# Shaping a minibinder against a Rhodobacterales methyltransferase

Target, a type 12 family methyltransferase from Rhodobacterales: MQVLLAAGMTPDDHLLDIGCGSLRLGHKAVPYLKPGHYWGTDASHALMRHGRLTELPDPEALPEDHLVEDAAFAFPGIPDTITFAIAFGVFTHLPHADLATALTNLRRFPNLRSALFTVFLSDAATPTRQPDGVVTHPGRPPYHLPEAQVAQTISAAGFTPARQTTLLPRGQVLWAAT

Starting design, a 72-residue minibinder with three helices: MSEEELAEGLDEAKDMLAEYEGEFRLAREERGLSDEEIIALIEETDRRVREKIEREGKLTQAELDEIVRSVR

Co-folded model of the target and the binder:
């Protein structure tokens, strides 16, 4: 939640929470945003339903059709009103191609002001021990990516890349695409 | 511990847990967990967090990291 506020998100904004899971982030975002301004996507409908029913003080504040099953980052049925997107802890376990696909598809949102996401970084072609002891890999999860490749992927999708200095658990690095 | 202190501690722990979403995704992939199984890990994590706060007060980041590591 704090990373979105630091990026300038207000209750008037429209959030796409990519890989929203059981609404660990969403349970704070839903009541903060105006009614109908939160959208979540995840590969698991069951996990999203669990989060809606167990994490929200009022589940009816979040319409069920604002939680959309999506494993391919196609963002089906997500409106063009989206102004912020976040993928927190999503691309740490997915190959680079999925990050590239997600960023490319986020270009369809004409009002998008910022997309935030986390990755593990390393230039090594071999396993890397991250801060707090996670071992990451170039070719299997948990993945790491070279910093230059992350920046190039963001730029190739038509965004301006910005590595953030926010400290995150287990050595994840926050990026903004604007 | 007062009800106010418990509520504040739980709210802070939930904020910290949002930063661990990737850890549960990694555990799911490493262990081949079903949706029900990952939900059970989340519920067990929440149960242990509440119990520790009730017993010892607010969690540090290191204590929360140990709980997440022990559940996954």
């Amino acid at each position: 939640m704090q990373v979105l506020l630091a990026a300038g998100m207000t209750p008037d904004d429209h959030l796409l929470d990519i890989g929203c899971g059981s609404l660990r982030l969403g349970h704070k975002a839903v009541p903060y945003l105006k009614p109908g301004h939160y959208w979540g996507t995840d590969a698991s409908h069951a996990l999203m339903r669990h989060g809606r029913l167990t994490e929200l003080p009022d589940p009816e504040a979040l319409p069920e059709d604002h939680l959309v099953e999506d494993a391919a980052f196609a963002f089906p049925g997500i409106p063009d009103t989206i102004t912020f997107a976040i993928a927190f802890g999503v691309f740490t376990h997915l190959p680079h191609a999925d990050l590239a696909t997600a960023l490319t598809n986020l270009r369809r949102f004409p009002n998008l002001r910022s997309a935030l996401f986390t990755v593990f970084l390393s230039d090594a072609a071999t396993p890397t021990r991250q801060p707090d002891g996670v071992v990451t890999h170039p070719g299997r999860p948990p993945y790491h990516l070279p910093e230059a490749q992350v920046a190039q992927t963001i730029s190739a999708a038509g965004f301006t890349p910005a590595r953030q200095t926010t400290l995150l658990p287990r050595g994840q690095v926050l990026w903004a695409a604007t | 511990m007062s009800e106010e202190e418990l509520a504040e501690g739980l709210d802070e722990a939930k904020d910290m847990l949002a930063e661990y979403e990737g850890e549960f995704r990694l555990a799911r992939e490493e262990r081949g967990l079903s949706d029900e199984e990952i939900i059970a890990l989340i519920e067990e994590t929440d149960r242990r967090v509440r119990e520790k706060i009730e017993r010892e007060g607010k969690l540090t980041q290191a204590e929360l990291d140990e709980i997440v590591r022990s559940v996954r």

The site combined helices and loops of the target. The binder's first helix ran past target Arg24, Lys28 and Glu55 toward loops carrying Phe88, His93, Pro142, Pro169 and Arg170. Its second helix lay against target Ser44, Ala46 and His50, and its third approached Arg170. All structures and binding outcomes here were estimated by computation, and none was measured.

Each step mutated the current lead, meaning the best design so far, and was compared with it. Mutations always refer to binder residues.

## 1. Ile39→Met

Ile39→Met was predicted to be deleterious and was dropped. Ile39, on the second helix, rested against target His50, and methionine did the same, while binder Asp15 gained packing against target Lys28. These contacts did not explain the loss, though the more rigid, branched isoleucine may have fitted the histidine better.

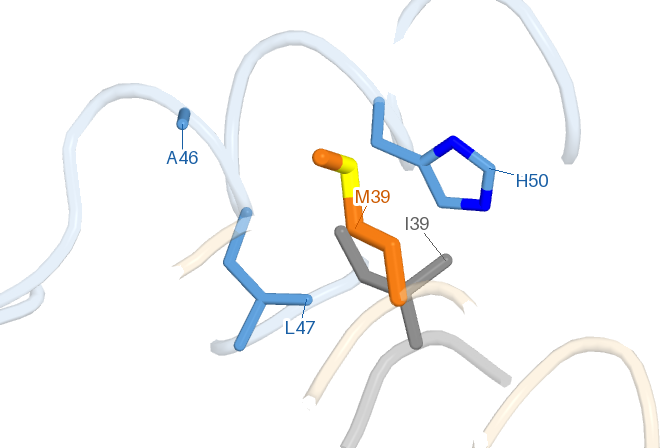
Ile39→Met beside target Ala46, Leu47 and His50, with the old side chain in gray, the new one in orange and target residues in blue. In every panel, a dashed line is a polar contact in that particular model; the text counts only contacts that most of the models share.

## 2. Leu17→Lys + Glu23→Tyr

With Leu17→Lys + Glu23→Tyr, the design was expected to be a weaker binder. In the first helix of the lead, Leu17 lay against target Arg24 and Glu23 formed a salt bridge with target Arg170. The variant could not be placed reliably on the target and was discarded. A positive charge beside one arginine and the loss of an acid beside the other were both plausible causes.

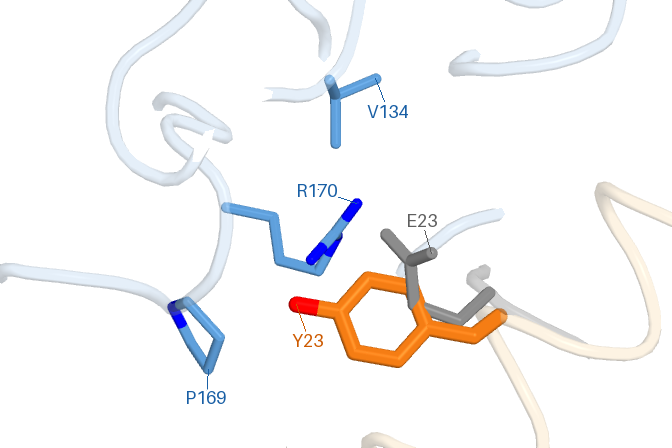
Glu23→Tyr near target Val134, Pro169 and Arg170, with the variant superimposed on the earlier design's pose.

## 3. Glu21→Asp + Leu26→Ile

The pair Glu21→Asp + Leu26→Ile was predicted to be neutral. On the first helix, Glu21 had only grazed the target, whereas the shorter aspartate settled against target Arg24. Isoleucine kept the leucine's contact with target Pro142 and added His93. Both swaps preserved the character of the side chain, and the added contacts were not enough to displace the lead.

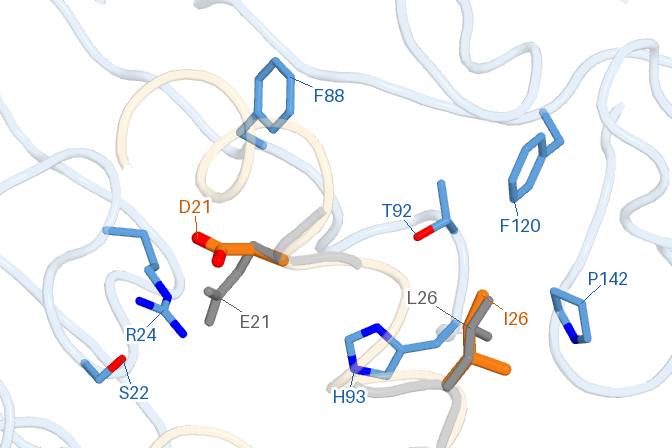
Glu21→Asp + Leu26→Ile among target residues including Arg24, Phe88, His93 and Pro142.

## 4. Glu23→Gln + Glu29→Tyr + Asp46→Leu

Glu23→Gln + Glu29→Tyr + Asp46→Leu was expected to give a weaker binder and was not kept. Binder Glu23 and Asp46 had formed salt bridges with target Arg170 and Arg24 respectively, while Glu29 only brushed target His93. No dependable bound arrangement emerged for the variant. Taking an acidic partner from each arginine was a likely cause, but the blame could not be assigned to one mutation.

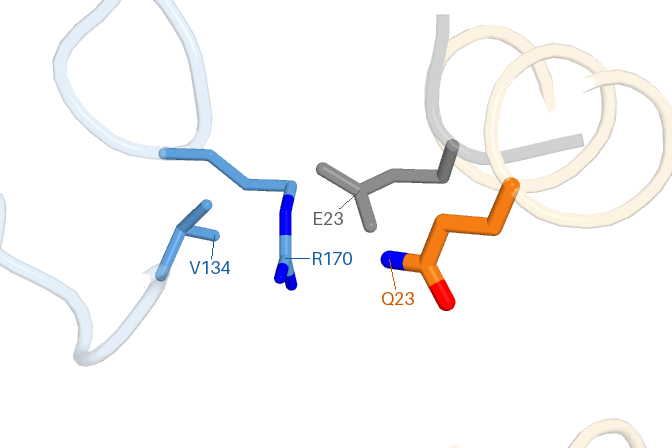
Glu23→Gln with target Val134 and Arg170.

## 5. Ile39→Ala

Ile39→Ala was predicted to be deleterious, so isoleucine stayed. Alanine removed most of the side chain that had met target His50, and the binder's placement became uncertain. Taken with the methionine result, this suggested that the position needed both bulk and a suitable shape.

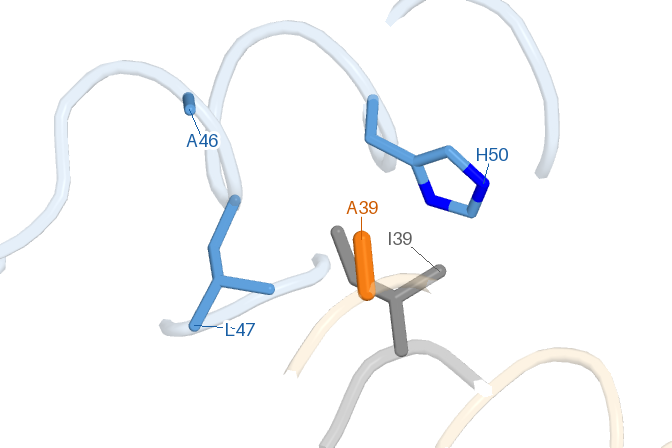
Ile39→Ala next to target Ala46, Leu47 and His50.

## 6. Glu19→Leu

The prediction for Glu19→Leu was neutral, leaving the starting design as the current lead. Glu19, on the first helix, lay against target Phe88 and Pro169, and leucine touched the same residues. A hydrophobic side chain would generally suit such neighbours, but removing the charge without extending the contact was apparently insufficient.

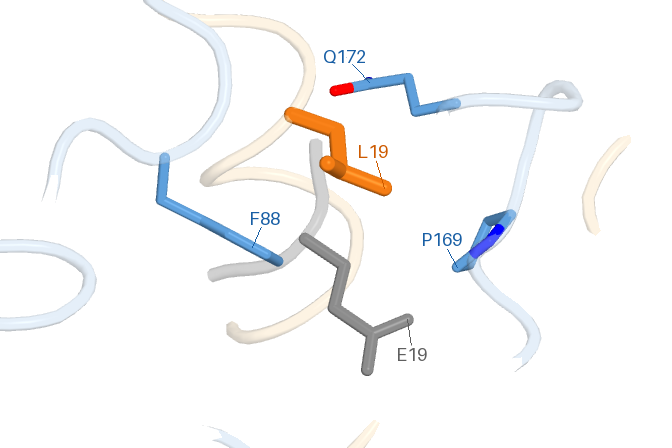
Glu19→Leu with target Phe88, Pro169 and Gln172.

## 7. Ala18→Gln + Gln61→Asp

Together, Ala18→Gln + Gln61→Asp were predicted to be neutral, and neither was retained. Glutamine at 18 kept the alanine's contact with target Arg24, reached Leu25 and hydrogen-bonded to the backbone of Met1. On the binder's third helix, aspartate lost the faint contact that Gln61 had made with target Pro169. The effects may have cancelled, or both may have been small.

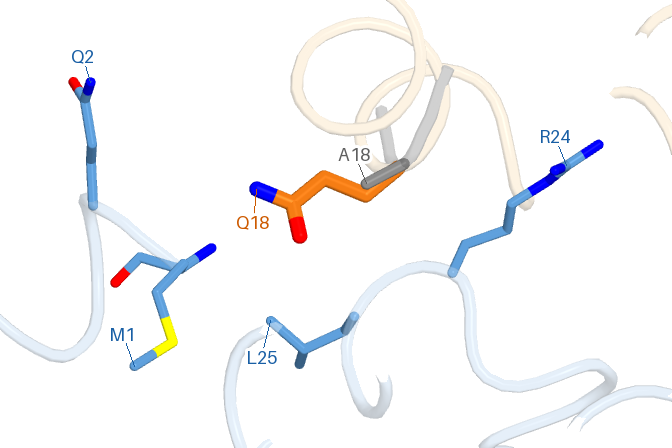
Ala18→Gln near target Met1, Gln2, Arg24 and Leu25.

## 8. Glu19→Phe + Leu26→Gln

With Glu19→Phe + Leu26→Gln, the design was expected to be a stronger binder, and it became the current lead. Phenylalanine kept the contacts with target Phe88 and Pro169 and extended to Leu168 and Gln172, with a backbone hydrogen bond to the latter. At binder position 26, glutamine exchanged target Pro142 for His93 and Pro141.

The aromatic ring plausibly covered this largely nonpolar patch more fully than glutamate or leucine had. Neither mutation was tried alone, however, so the credit belonged to the pair.

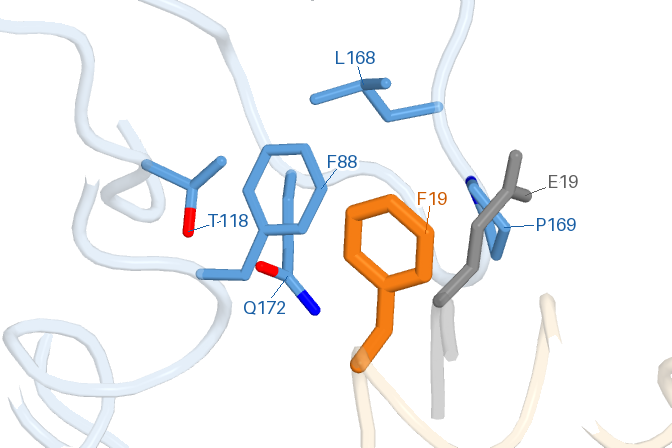
Glu19→Phe among target Phe88, Thr118, Leu168, Pro169 and Gln172.

## 9. Glu21→Thr

Glu21→Thr was predicted to be neutral and was not adopted. In the new lead, glutamate skimmed target Gly21, Ser22, Leu47, Phe88 and Gly89. Threonine made similarly light contact with target Gly19, Phe88 and Gly89, while binder Arg25 picked up target Leu94. A smaller, uncharged side chain was not in itself an advantage here.

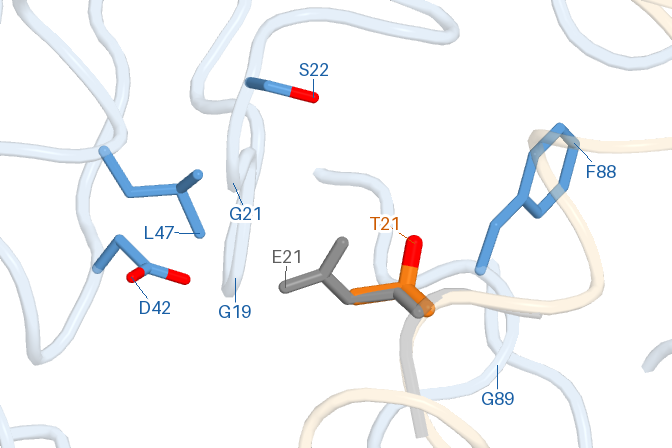
Glu21→Thr near target residues including Gly19, Ser22, Leu47, Phe88 and Gly89.

## 10. Glu21→Asn

Glu21→Asn was predicted to be beneficial and was carried forward. Asparagine made only glancing contact with target Gly19, Cys20, Arg24, Phe88 and Gly89, so no distinct interaction accounted for the gain. Its short amide may have suited these glycine-containing loops in a way that threonine and the acids did not.

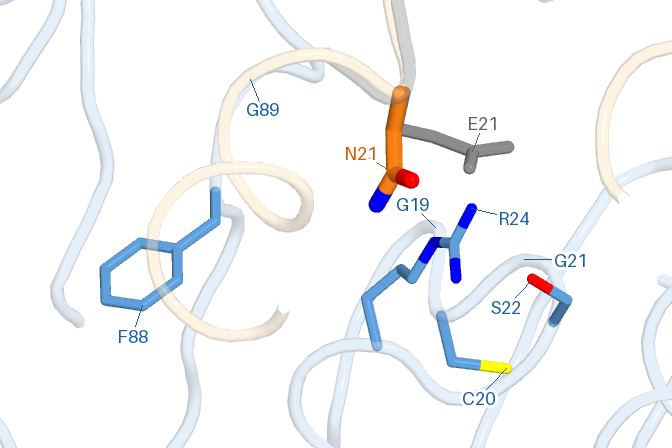
Glu21→Asn near target residues including Gly19, Cys20, Arg24, Phe88 and Gly89.

## 11. Tyr20→Glu

Tyr20→Glu was expected to make a weaker binder, and the lead stood. Tyrosine, on the first helix, had leaned on target Arg170, whereas glutamate formed a salt bridge with target Arg24. Its neighbours shifted too. Binder Ala18 moved from target Arg24 to Phe88, and binder Phe19 gained target Arg170 but lost Leu168 and the backbone hydrogen bond to Gln172. The new salt bridge apparently did not repay the loss of the ring and the disturbance around it.

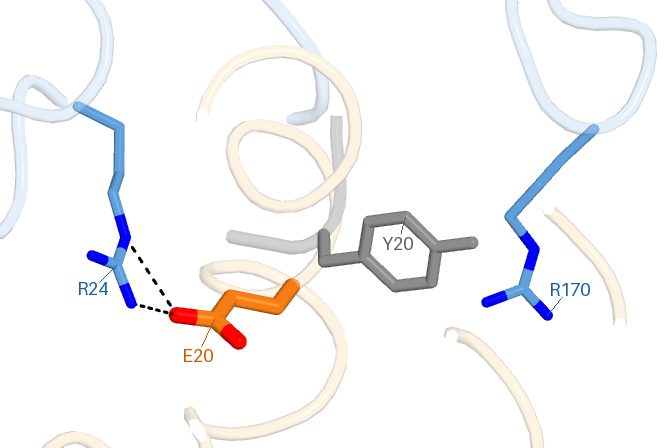
Tyr20→Glu with target Arg24 and Arg170.

## 12. Leu17→Phe

For Leu17→Phe, the predicted effect was deleterious, and leucine was kept. Both side chains lay against target Arg24, but in the variant binder Ile42 lost its contact with target Leu47. The larger ring may have altered how the neighbouring second helix sat on the target.

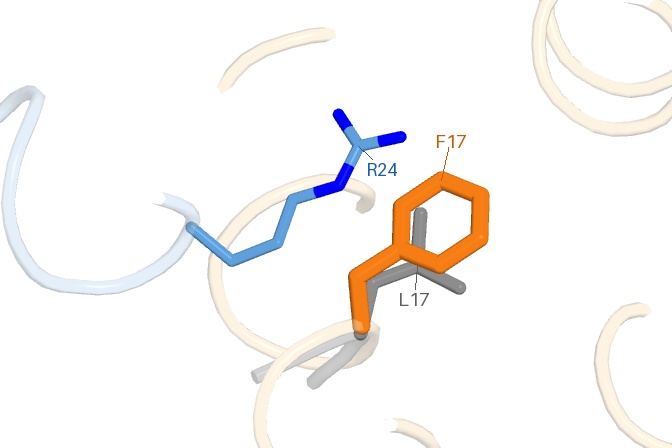
Leu17→Phe beside target Arg24.

## 13. Lys14→Asn + Phe19→Tyr

Lys14→Asn + Phe19→Tyr was predicted to be neutral, so the lead was unchanged. Lysine had touched target His27 and formed a salt bridge with Glu55. Asparagine instead hydrogen-bonded to target Arg24 and His27, and binder Ala18 lost contact with Arg24. Tyrosine reproduced the contacts of Phe19. The patch seemed to tolerate the extra hydroxyl, and at position 14 one set of polar interactions may have stood in for another.

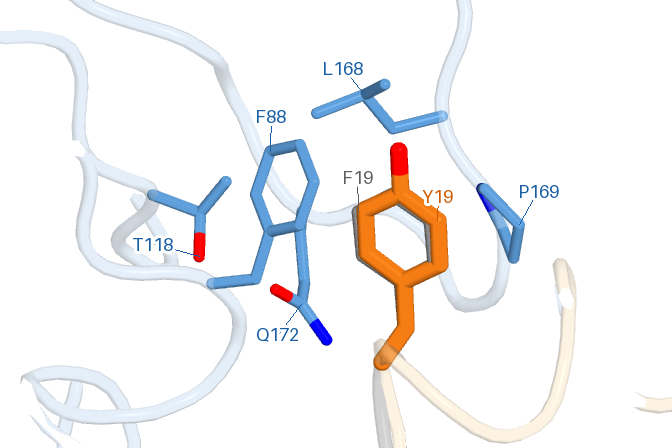
Phe19→Tyr among target Phe88, Thr118, Leu168, Pro169 and Gln172.

## 14. Tyr20→Phe + Lys58→Ser + Gln61→Tyr

The variant carrying Tyr20→Phe + Lys58→Ser + Gln61→Tyr was expected to be a weaker binder and was set aside. Position 20 stayed against target Arg170, and binder loop position 58 had no lasting target contact before or after. Gln61 had by now nestled against target Asp132, Pro169 and Arg170, hydrogen-bonding to Asp132 and the Arg170 backbone. Tyrosine kept only Pro169. Losing those bonds could have been costly, but this step did not separate that effect from the others.

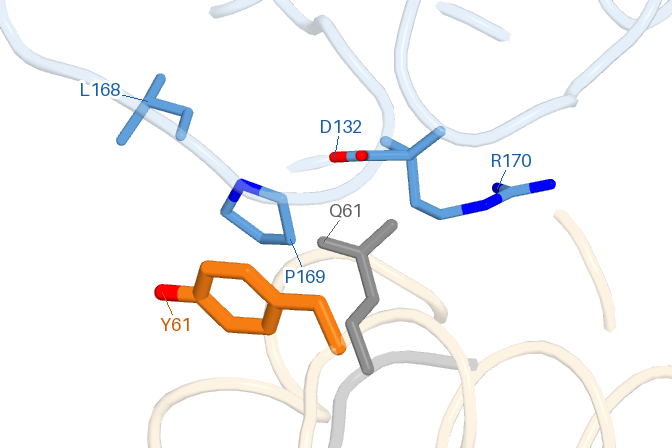
Gln61→Tyr with target Asp132, Leu168, Pro169 and Arg170.

## 15. Leu17→Phe + Asp35→Glu

Leu17→Phe + Asp35→Glu was predicted to be strongly deleterious and was rejected. Position 17 still met target Arg24, and position 35, on the second helix, still hydrogen-bonded to target Ser44 and touched Ala46. Elsewhere, binder Ala18 lost target Arg24, binder Gln61 lost its hydrogen bond to target Asp132, and binder Lys14 came near the like charge of Arg24. Binder Asp11 did gain a hydrogen bond to target His27.

Because Leu17→Phe alone had cost less, the glutamate probably added to the damage in this combination, perhaps because a longer side chain could keep the same partners only by shifting the binder.

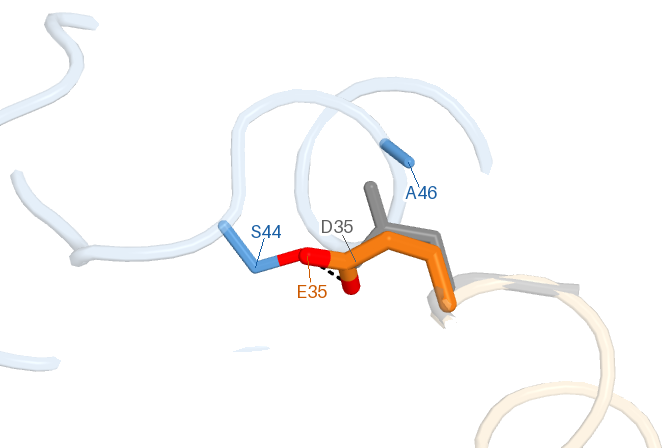
Asp35→Glu beside target Ser44 and Ala46.

## 16. Tyr20→Phe + Leu59→Val + Gln61→Tyr

The variant carrying Tyr20→Phe + Leu59→Val + Gln61→Tyr was expected to be a stronger binder and became the current lead. Phe20 reached target Pro169 as well as Arg170, while Tyr61 again gave up the glutamine's hydrogen bonds and rested on Pro169. Binder Lys14 gained packing against target Glu55, and binder Asp15 gained packing against target Lys28 and a hydrogen bond to the Met1 backbone. Binder Phe19 no longer pressed against target Gln172.

This design differed from that of step 14 only at loop positions 58 and 59, neither of which held steady contact with the target. Direct contacts at those positions therefore did not explain the reversal. Introducing Val59, keeping Lys58, or both may have helped seat the helices.

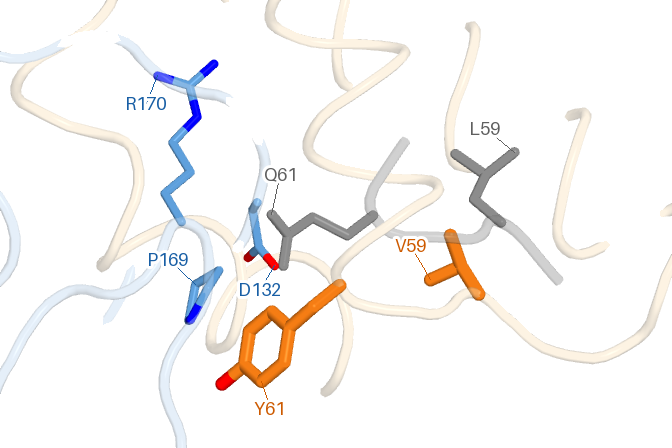
Leu59→Val + Gln61→Tyr with target Asp132, Pro169 and Arg170.

## 17. Leu17→Val + Gly22→His

Leu17→Val + Gly22→His was expected to produce a much weaker binder and was not kept. In the lead, Leu17 met target Arg24, and the backbone of binder Gly22 hydrogen-bonded to that of target Gly89. The variant had no trustworthy position on the target. Such a close approach of backbones probably left little room for histidine, although valine, which is shorter than leucine and less suited to helices, may also have contributed.

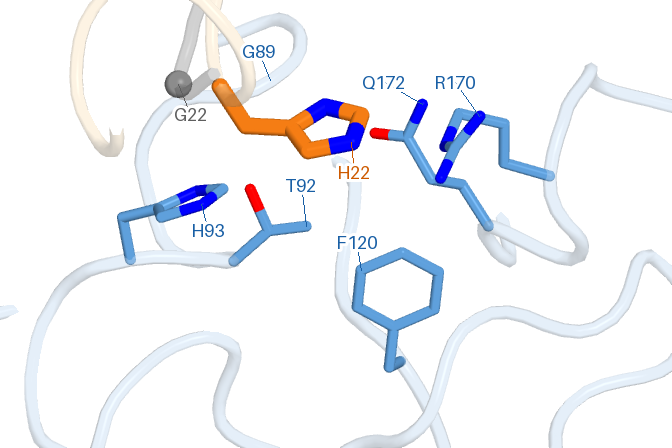
Gly22→His among target residues including Gly89, Thr92, His93 and Phe120.

## The final design

The best design came from step 16: MSEEELAEGLDEAKDMLAFFNGEFRQAREERGLSDEEIIALIEETDRRVREKIEREGKVTYAELDEIVRSVR

It carried Glu19→Phe + Tyr20→Phe + Glu21→Asn + Leu26→Gln + Leu59→Val + Gln61→Tyr. It was expected to be a much stronger binder than the starting design, and its interface was modelled with confidence.

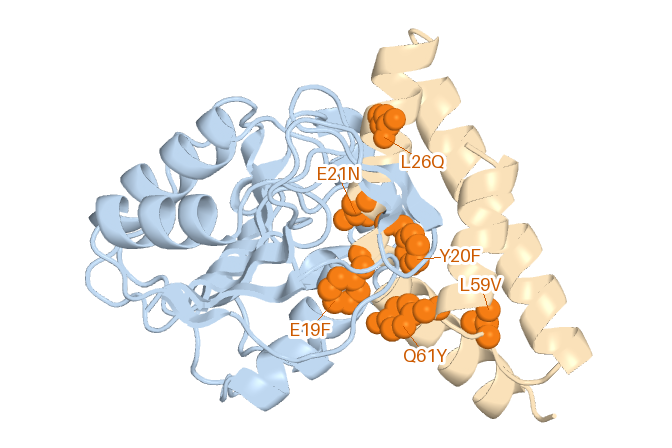
The whole final complex, with the target in pale blue, the binder in pale orange and side chains that differ from the start as orange spheres.

## What this target wants from a binder

The predictions favored an interface centred on the binder's first helix. An aromatic ring at position 19 covered target Phe88, Thr118, Leu168 and Pro169, and another at 20 lay against Pro169 and Arg170. Next to them, the preferred residues were asparagine at 21, glycine at 22 against the backbone of target Gly89, and glutamine at 26, which in the final model hydrogen-bonded to target His93. Among the retained mutations, only Asn21 showed its predicted benefit alone, and Phe20 with Tyr61 paid off only alongside Lys58 and Val59.

Around this centre, the models favored keeping acids at binder positions 23 and 46, facing target Arg170 and Arg24. They also favored leucine at 17 against target Arg24, isoleucine at 39 against target His50, and probably the short aspartate at 35 beside target Ser44.

The changes to avoid, by these predictions, were replacing Leu17 or Ile39, exchanging the ring at 20 for an acid and, on the evidence of combined mutations, removing the arginines' acidic partners or adding bulk at 22.